Fitting an antibody to a charged site on an immunity protein

The site posed a mixed chemical problem: acidic side chains lay beside arginines, and aromatic surfaces adjoined both. A binder had to accommodate both signs of charge while covering the rings. The target was an Immunity protein 35 domain-containing protein from Actinomycetes, possibly a single domain of it.

Target sequence: MTQDELELDMRRLNLPTFAYSLGSDRDEAYCLTHEADGWHVYYSERGNRNSEEVFSTEAAACARLRERVLSDGAVRQWMSGHGNP

Starting antibody Fv, numbered sequentially along each chain: VH: QVQLQQWGAGLLKPSETLSLTCGVYGEFVFIRSWSWVRQPPGKRLEWIGEITRSGDKYYHPSLKSRVTISLDMSKNQFSLNLTSVTAADTAVYFCARLNSELNRPLDPWGQGTLVTVSS VL: DIQMTQSPSFVSASVGDRVTITCRASQGISNNLAWYQQKPGKAPKLVIYAASNLHSGVPSRFSGSGSGTEFTLTISSLQPEDFATYYCQHSSGDISFGQGTKLEIK

Predicted starting complex, target first:
């Protein structure tokens, strides 16, 4: 799974965009970035990278990002129907 | 369009607890971060603290021992408690959304509540 | 602790003037800076976010620039409704505000 394929998959699942950022850092989101030492997956908050994991492959990083977004408490609550007025 | 409305008692005696509530309309409180800011008469804006989407709380060091910010998901509200008030706590108090998508500006703001602590 | 210092503290200007307000951070904050306009008795209103981005509904005569430690807010042609107090705010970690710049009509 590539980053582009992951983005399409997350949109098909109707996952809330507040929760993730692919390709760049964004406050209060799970982020996927490609850097010199590999593929980074982390939660961004107040300028910090929380629970950062580094992968040697894009596929492993994308799978991990998807897993973390789906497990997020706010995402789960939003998906249960509480994310709409 | 997100709107914030705030309420609470505006006149306190020294040593009482300031308690303000901010109602959030048009957005769920649990998907954003929220902040309180105050402004003493004729003076600058002073950040009080925030509660983040992850549930962490951050307070200005000078207020940390007296301040609590809380979330109420069932009422879609967040609140401010400031204990042991003195005349120095007299200010207009604002609630605001901390907009992570725009790199953490405060937008929108509540209408403000003047809190006066008698001398 | 990041301290924000605005200058000048007061500006007296006429309608049509170009006004520039500066904000200096005590250490680098990248582009993590916002500008607010506040009129008496009202909540502040967001003008500029991320140092240079114009907030929705704000007139194009407002602009922001800078990065790192030095930032400016510019009003290219002052209008009567622009008379207010302006604040900068950093957003890197804990939030703090500059002391404000009061813009008065001459």
């Amino acid at each position: 799974m590539t980053q582009d394929e992951l983005e399409l998959d997350m949109r098909r699942l109707n996952l809330p965009t507040f929760a993730y950022s692919l390709g760049s850092d964004r406050d209060e989101a799970y982020c996927l970035t490609h850097e010199a030492d590999g593929w980074h997956v982390y939660y961004s908050e107040r300028g910090n990278r929380n629970s950062e994991e580094v992968f040697s492959t894009e596929a492993a990083a994308c799978a991990r990002l998807r897993e973390r977004v789906l497990s997020d408490g706010a995402v789960r609550q939003w998906m249960s129907g509480h994310g709409n007025p | 369009q997100v709107q914030l409305q705030q309420w609470g008692a505006g006149l306190l005696k020294p040593s009482e607890t300031l308690s303000l509530t901010c109602g959030v309309y048009g957005e769920f409180v649990f998907i954003r971060s929220w902040s309180w800011v105050r402004q003493p008469p004729g003076k600058r804006l002073e950040w009080i603290g925030e509660i983040t989407r992850s549930g962490d709380k951050y307070y200005h060091p000078s207020l940390k021992s007296r301040v609590t910010i809380s979330l109420d998901m069932s009422k879609n509200q967040f609140s401010l408690n400031l204990t042991s008030v003195t005349a120095a706590d007299t200010a207009v108090y604002f609630c605001a959304r901390l907009n992570s998508e725009l790199n953490r500006p405060l937008d929108p703001w509540g209408q403000g509540t003047l809190v006066t602590v008698s001398s | 602790d990041i301290q924000m210092t605005q200058s000048p503290s007061f500006v007296s200007a006429s309608v049509g003037d170009r006004v520039t307000i500066t904000c200096r951070a005590s250490q680098g904050i990248s582009n993590n800076l916002a500008w607010y306009q506040q009129k008496p008795g009202k909540a502040p209103k967001l003008v500029i976010y991320a140092a240079s981005n114009l907030h929705s509904g704000v007139p194009s005569r407002f602009s922001g620039s800078g990065s790192g430690t030095e930032f400016t807010l510019t009003i290219s042609s002052l209008q009567p409704e622009d008379f207010a107090t302006y604040y900068c705010q950093h957003s890197s970690g804990d939030i703090s505000f500059g002391q404000g710049t009061k813009l008065e009509i001459k």

All structures and outcomes here were computed, and no affinity was measured. Each step made substitutions in the parent sequence, meaning the best design up to that point.

Step 1 examined VH F30I+R53Q+S54H, and predicted binding fell far below that of the parent sequence. VH R53 had lain against target F18 and Y43, hydrogen-bonded to E28 and Y43, and formed a salt bridge with D72. Neutral glutamine could not supply that charge. VH F30 had covered the target helix at A74, Q77 and W78, and VH S54 had hydrogen-bonded to target E45. The variant could not be placed reliably, so any explanation was an inference from the old contacts.

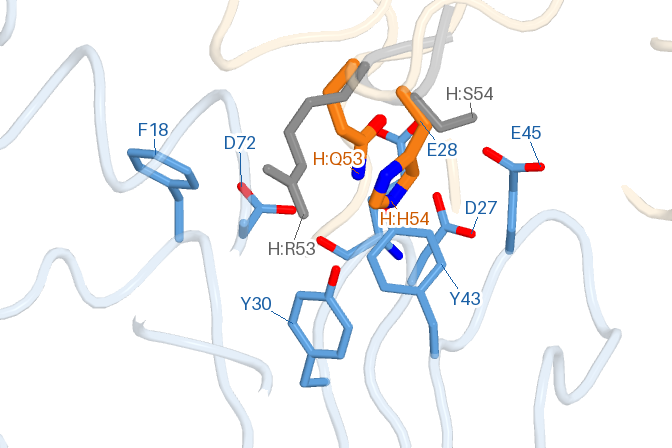
VH R53Q+S54H overlaid on the parent pose near target F18, Y43, E45 and D72, with old side chains gray, new ones orange and target residues blue. Each close-up shows one of several predicted models, with close polar atoms joined by dashes; the text goes by what most predictions agree on, which may be fewer bonds.

Step 2 evaluated VH F28W+T52I+R104Y, which was predicted to bind far more weakly. Isoleucine lacked the hydroxyl of VH T52, a hydrogen-bond partner of target E45, and tyrosine could not replace the salt bridge from VH R104 to target D27. The ring beside target H82, G83 and N84 also grew. No dependable structure showed which change mattered.

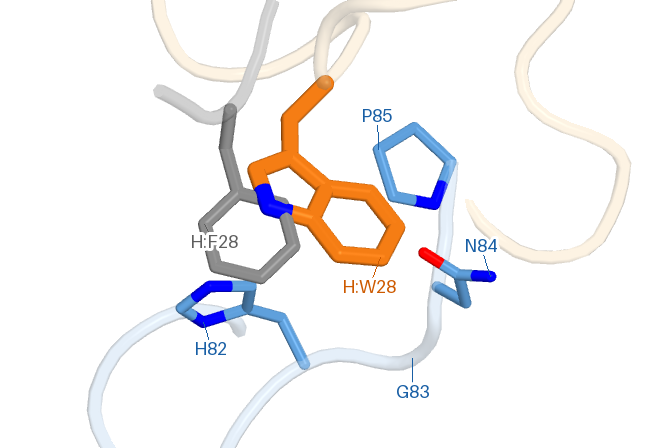
VH F28W beside target H82, G83, N84 and P85.

In step 3, VH Y58I+E101A+R104K was a much weaker predicted binder, with an uncertain pose. VH Y58 and R104 had both rested against target R46, whereas VH E101 had no steady partner. Lysine kept the positive charge, so the loss of flat aromatic and guanidinium faces may have mattered.

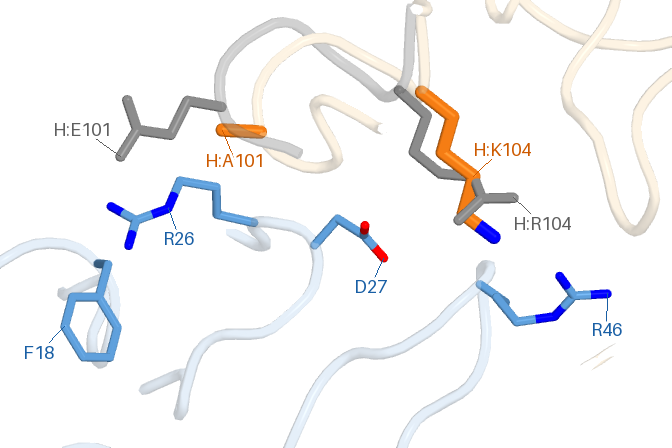
VH E101A+R104K overlaid on the parent pose near target R26, D27 and R46.

Step 4 tested VH F30Y+E50D with VL G93E, giving a large predicted loss and no reliable placement. VH E50 had formed a salt bridge with target R46, which the shorter aspartate might not have reached. The other substitutions added a hydroxyl by the target helix and an acid where VL G93 had grazed target R46.

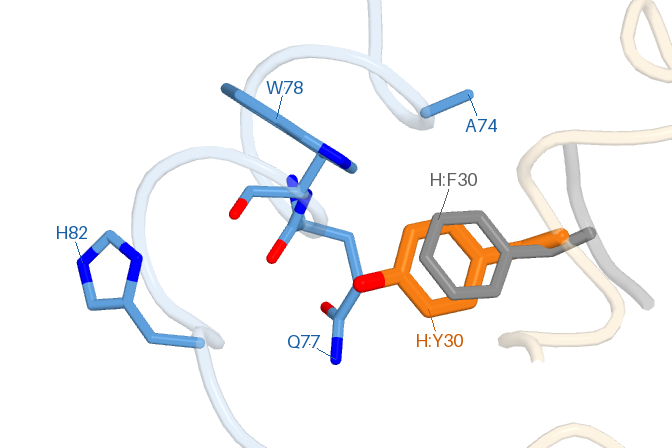
VH F30Y beside target A74, Q77, W78 and H82.

Step 5 evaluated VH F28I+S54H, and modelled binding was far weaker. The ring against target H82 was gone, and a bulkier histidine replaced the serine bonded to target E45. With the new geometry unresolved, either could have been responsible.

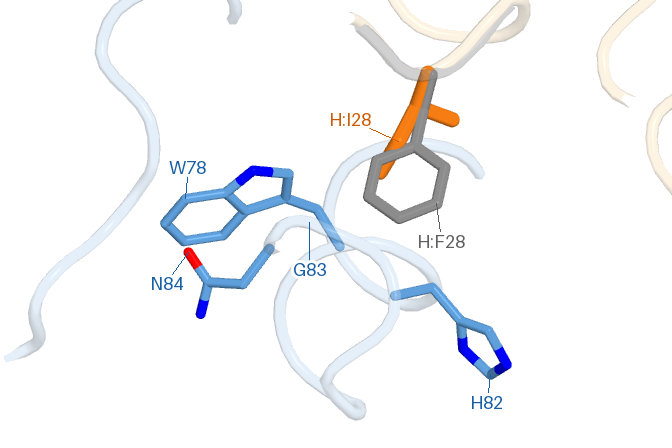
VH F28I overlaid on the parent pose near target W78, H82, G83 and N84.

In step 6, VH R53I+R104F with VL G93Y made a far poorer predicted binder that found no convincing pose. Hydrophobic residues replaced the arginines paired with target D72 and D27, plausibly leaving those acids uncompensated. The new tyrosine might also have crowded target R46.

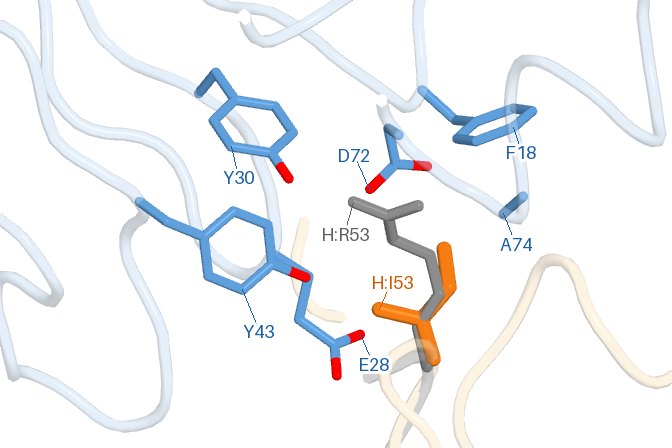
VH R53I overlaid on the parent pose near target F18, E28, Y43 and D72.

Step 7 examined VH F28S with VL D94N, and the computed result was a large loss. Serine offered little surface to target H82, and asparagine lacked the charge that had paired VL D94 with target R46. The new contacts could not be established.

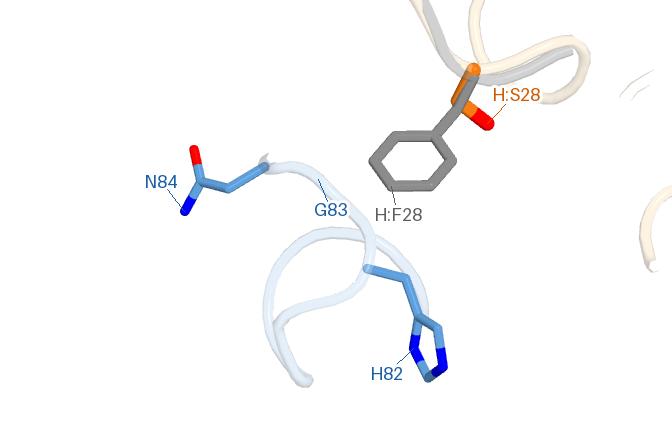
VH F28S overlaid on the parent pose near target H82, G83 and N84.

Step 8 evaluated VH F28S+I31A+S100N, which was expected to bind much more weakly. The smaller VH residues 28 and 31 probably covered less of target H82 and F18, respectively. Asparagine may also have disturbed the hydrogen bonds from VH S100 to target D27 and E28, though the pose was indeterminate.

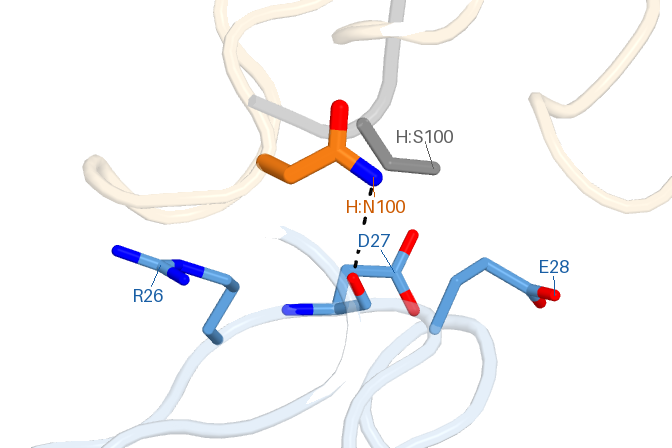
VH S100N beside target R26, D27 and E28.

In step 9, VH R32K+R53F+Y58M was a far weaker predicted binder, again without a trustworthy structure. Phenylalanine at VH 53 could in principle meet target F18 and Y43, but could not form a salt bridge with D72. VH 58 also lost its ring against target R46, while VH R32 had only brushed target F18. The starting design remained the parent sequence.

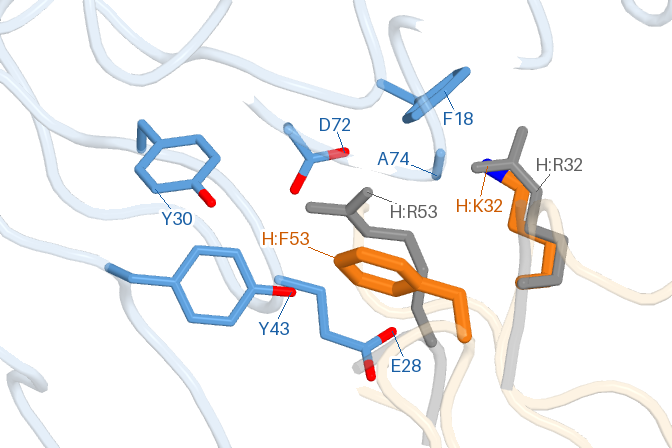
VH R32K+R53F overlaid on the parent pose near target F18, E28, Y43 and D72.

Step 10 tested VH S54K with VL S92L, and the result was a large predicted gain. In place of serine's hydrogen bond to target E45, the longer lysine bonded to target Y30 and lay against Y43. VL L92 reached target G47, where serine had made no lasting contact. Elsewhere, VH E101 gained a salt bridge with target R26, and the backbones of VL G93 and target R46 became hydrogen-bonded. These additions apparently outweighed the loosening of VH T52 from target E45 and the lost bond from VH S100 to target E28. Both substitutions entered the parent sequence, and neither could be credited alone.

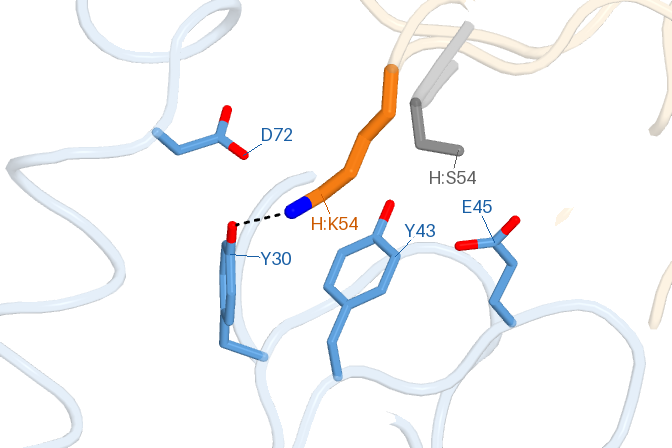
VH S54K beside target Y30, Y43, E45 and D72.

Step 11 evaluated VH R53Y+R104Y, which was predicted to bind far more weakly than the new parent sequence. Tyrosine could stack and hydrogen-bond, but brought no positive charge to target D72 or D27. That deficit was a likely cause, although no firm pose emerged.

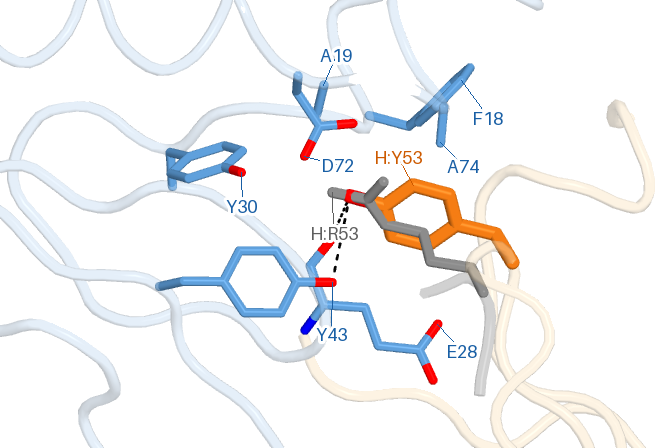
VH R53Y beside target F18, E28, Y43 and D72.

In step 12, VH T52Y+Y58D with VL D94Q was a much weaker modelled binder whose position was unclear. Target R46 stood to lose both the ring of VH Y58 and the charge of VL D94. The substitutions also put bulk and another acid near target E45, to which VH Y58 had by then been hydrogen-bonded.

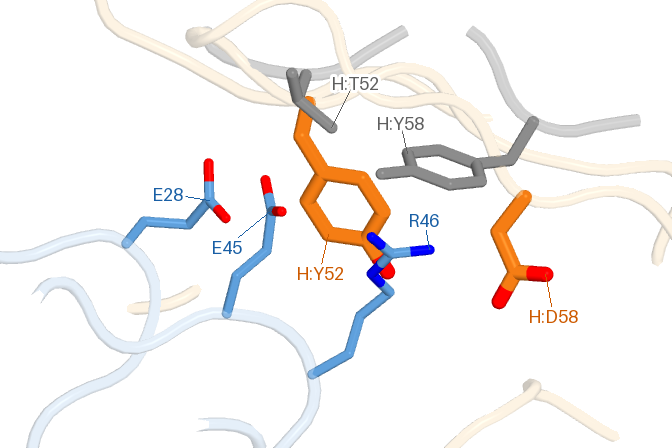
VH T52Y+Y58D beside target E28, E45 and R46.

Step 13 examined VH S100P+E101Y with VL N32Y, and predicted binding improved. VH P100 stayed against target D27 and E28 without serine's hydrogen bond, and VH Y101 stayed against target R26 without glutamate's salt bridge. VL Y32 newly reached target G47, while VH R104 recovered a salt bridge with target D27 that had lapsed. Added packing and a stiffer loop may have repaid the polar losses. All three substitutions were carried forward.

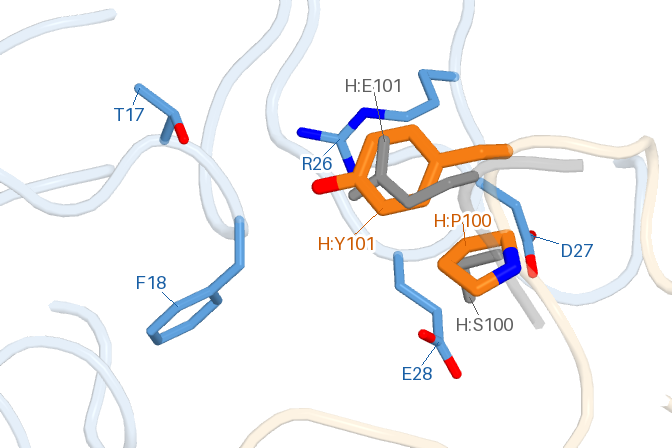
VH S100P+E101Y beside target R26, D27 and E28.

Step 14 evaluated VH I31L with VL D94H, and computed binding was far weaker. Leucine kept contact with target F18 and added W78, but histidine made only a hydrogen bond to target R46 where aspartate had made a salt bridge. As in steps 7 and 12, losing that acid was a plausible cause, though it was not isolated.

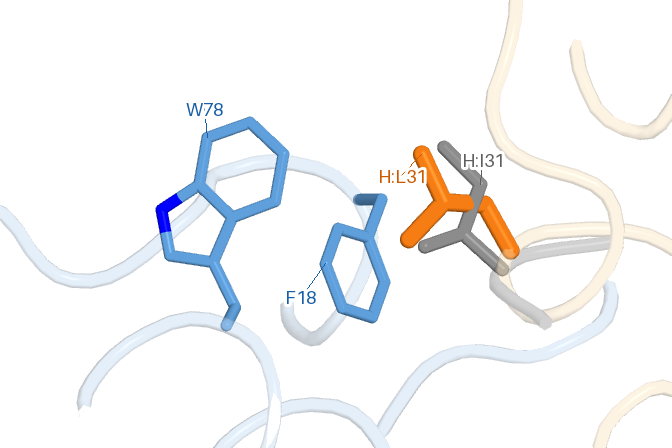
VH I31L beside target F18 and W78.

In step 15, VH R32K+R104H was a much weaker predicted binder that could not be positioned with confidence. VH R32 had only skimmed target F18 and E28, so suspicion fell more on VH 104, where a short, mostly neutral histidine was unlikely to maintain the salt bridge with target D27.

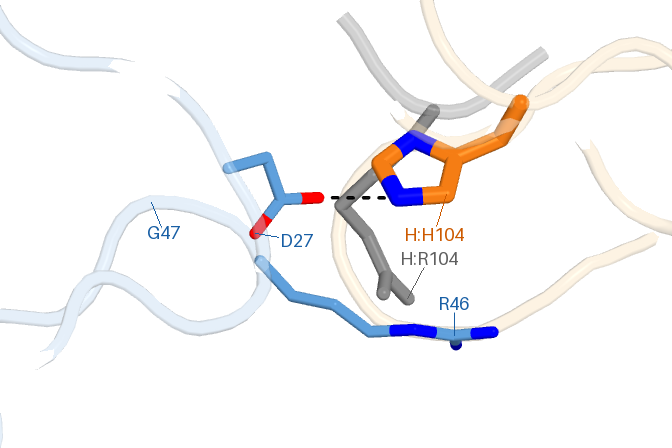
VH R104H beside target D27, R46 and G47.

Step 16 tested VH F28P+G55R with VL S91G, giving a predicted gain, and all three were kept. VH F28 had by then rested on target W78 and H82, and proline retained only W78. VH 55 had no steady partner before or after, and VL 91 still only grazed target R46. The contacts did not explain the gain.

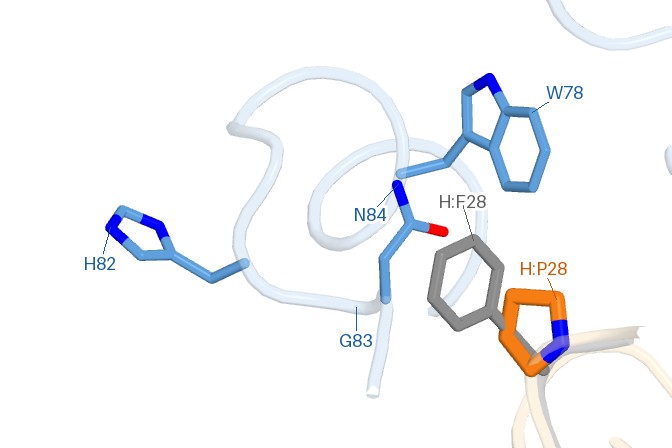
VH F28P beside target W78, H82, G83 and N84.

The best design combined VH F28P+S54K+G55R+S100P+E101Y with VL N32Y+S91G+S92L. Its interface was modelled with confidence, and it was predicted to bind far better than the start.

Final sequence: VH: QVQLQQWGAGLLKPSETLSLTCGVYGEPVFIRSWSWVRQPPGKRLEWIGEITRKRDKYYHPSLKSRVTISLDMSKNQFSLNLTSVTAADTAVYFCARLNPYLNRPLDPWGQGTLVTVSS VL: DIQMTQSPSFVSASVGDRVTITCRASQGISNYLAWYQQKPGKAPKLVIYAASNLHSGVPSRFSGSGSGTEFTLTISSLQPEDFATYYCQHGLGDISFGQGTKLEIK

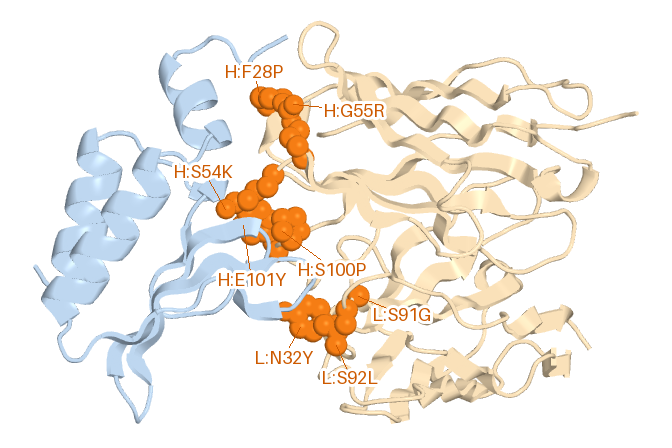
The whole final complex, with the target pale blue, the binder pale orange and side chains that differ from the start as orange spheres.

The predictions favored keeping a charged core: VH R53 against target F18, Y43 and D72, VH R104 against target D27, and the acids VH E50 and VL D94, with aromatic VH Y58, around target R46. VH S33 supplied a hydrogen bond to target E28, while hydrophobic VH F30 and I31 covered target F18 and the helix bearing W78. Around that core, the favored combinations placed lysine at VH 54 by target Y30 and Y43, proline and tyrosine at VH 100 and 101 along target R26 to E28, and larger side chains at VL 32 and 92 against target G47. VH 28 did not require an aromatic ring. Because substitutions always came in groups, individual roles remained inferences, but the predictions consistently disfavored variants that replaced either core arginine or shortened or neutralized an acid facing target R46.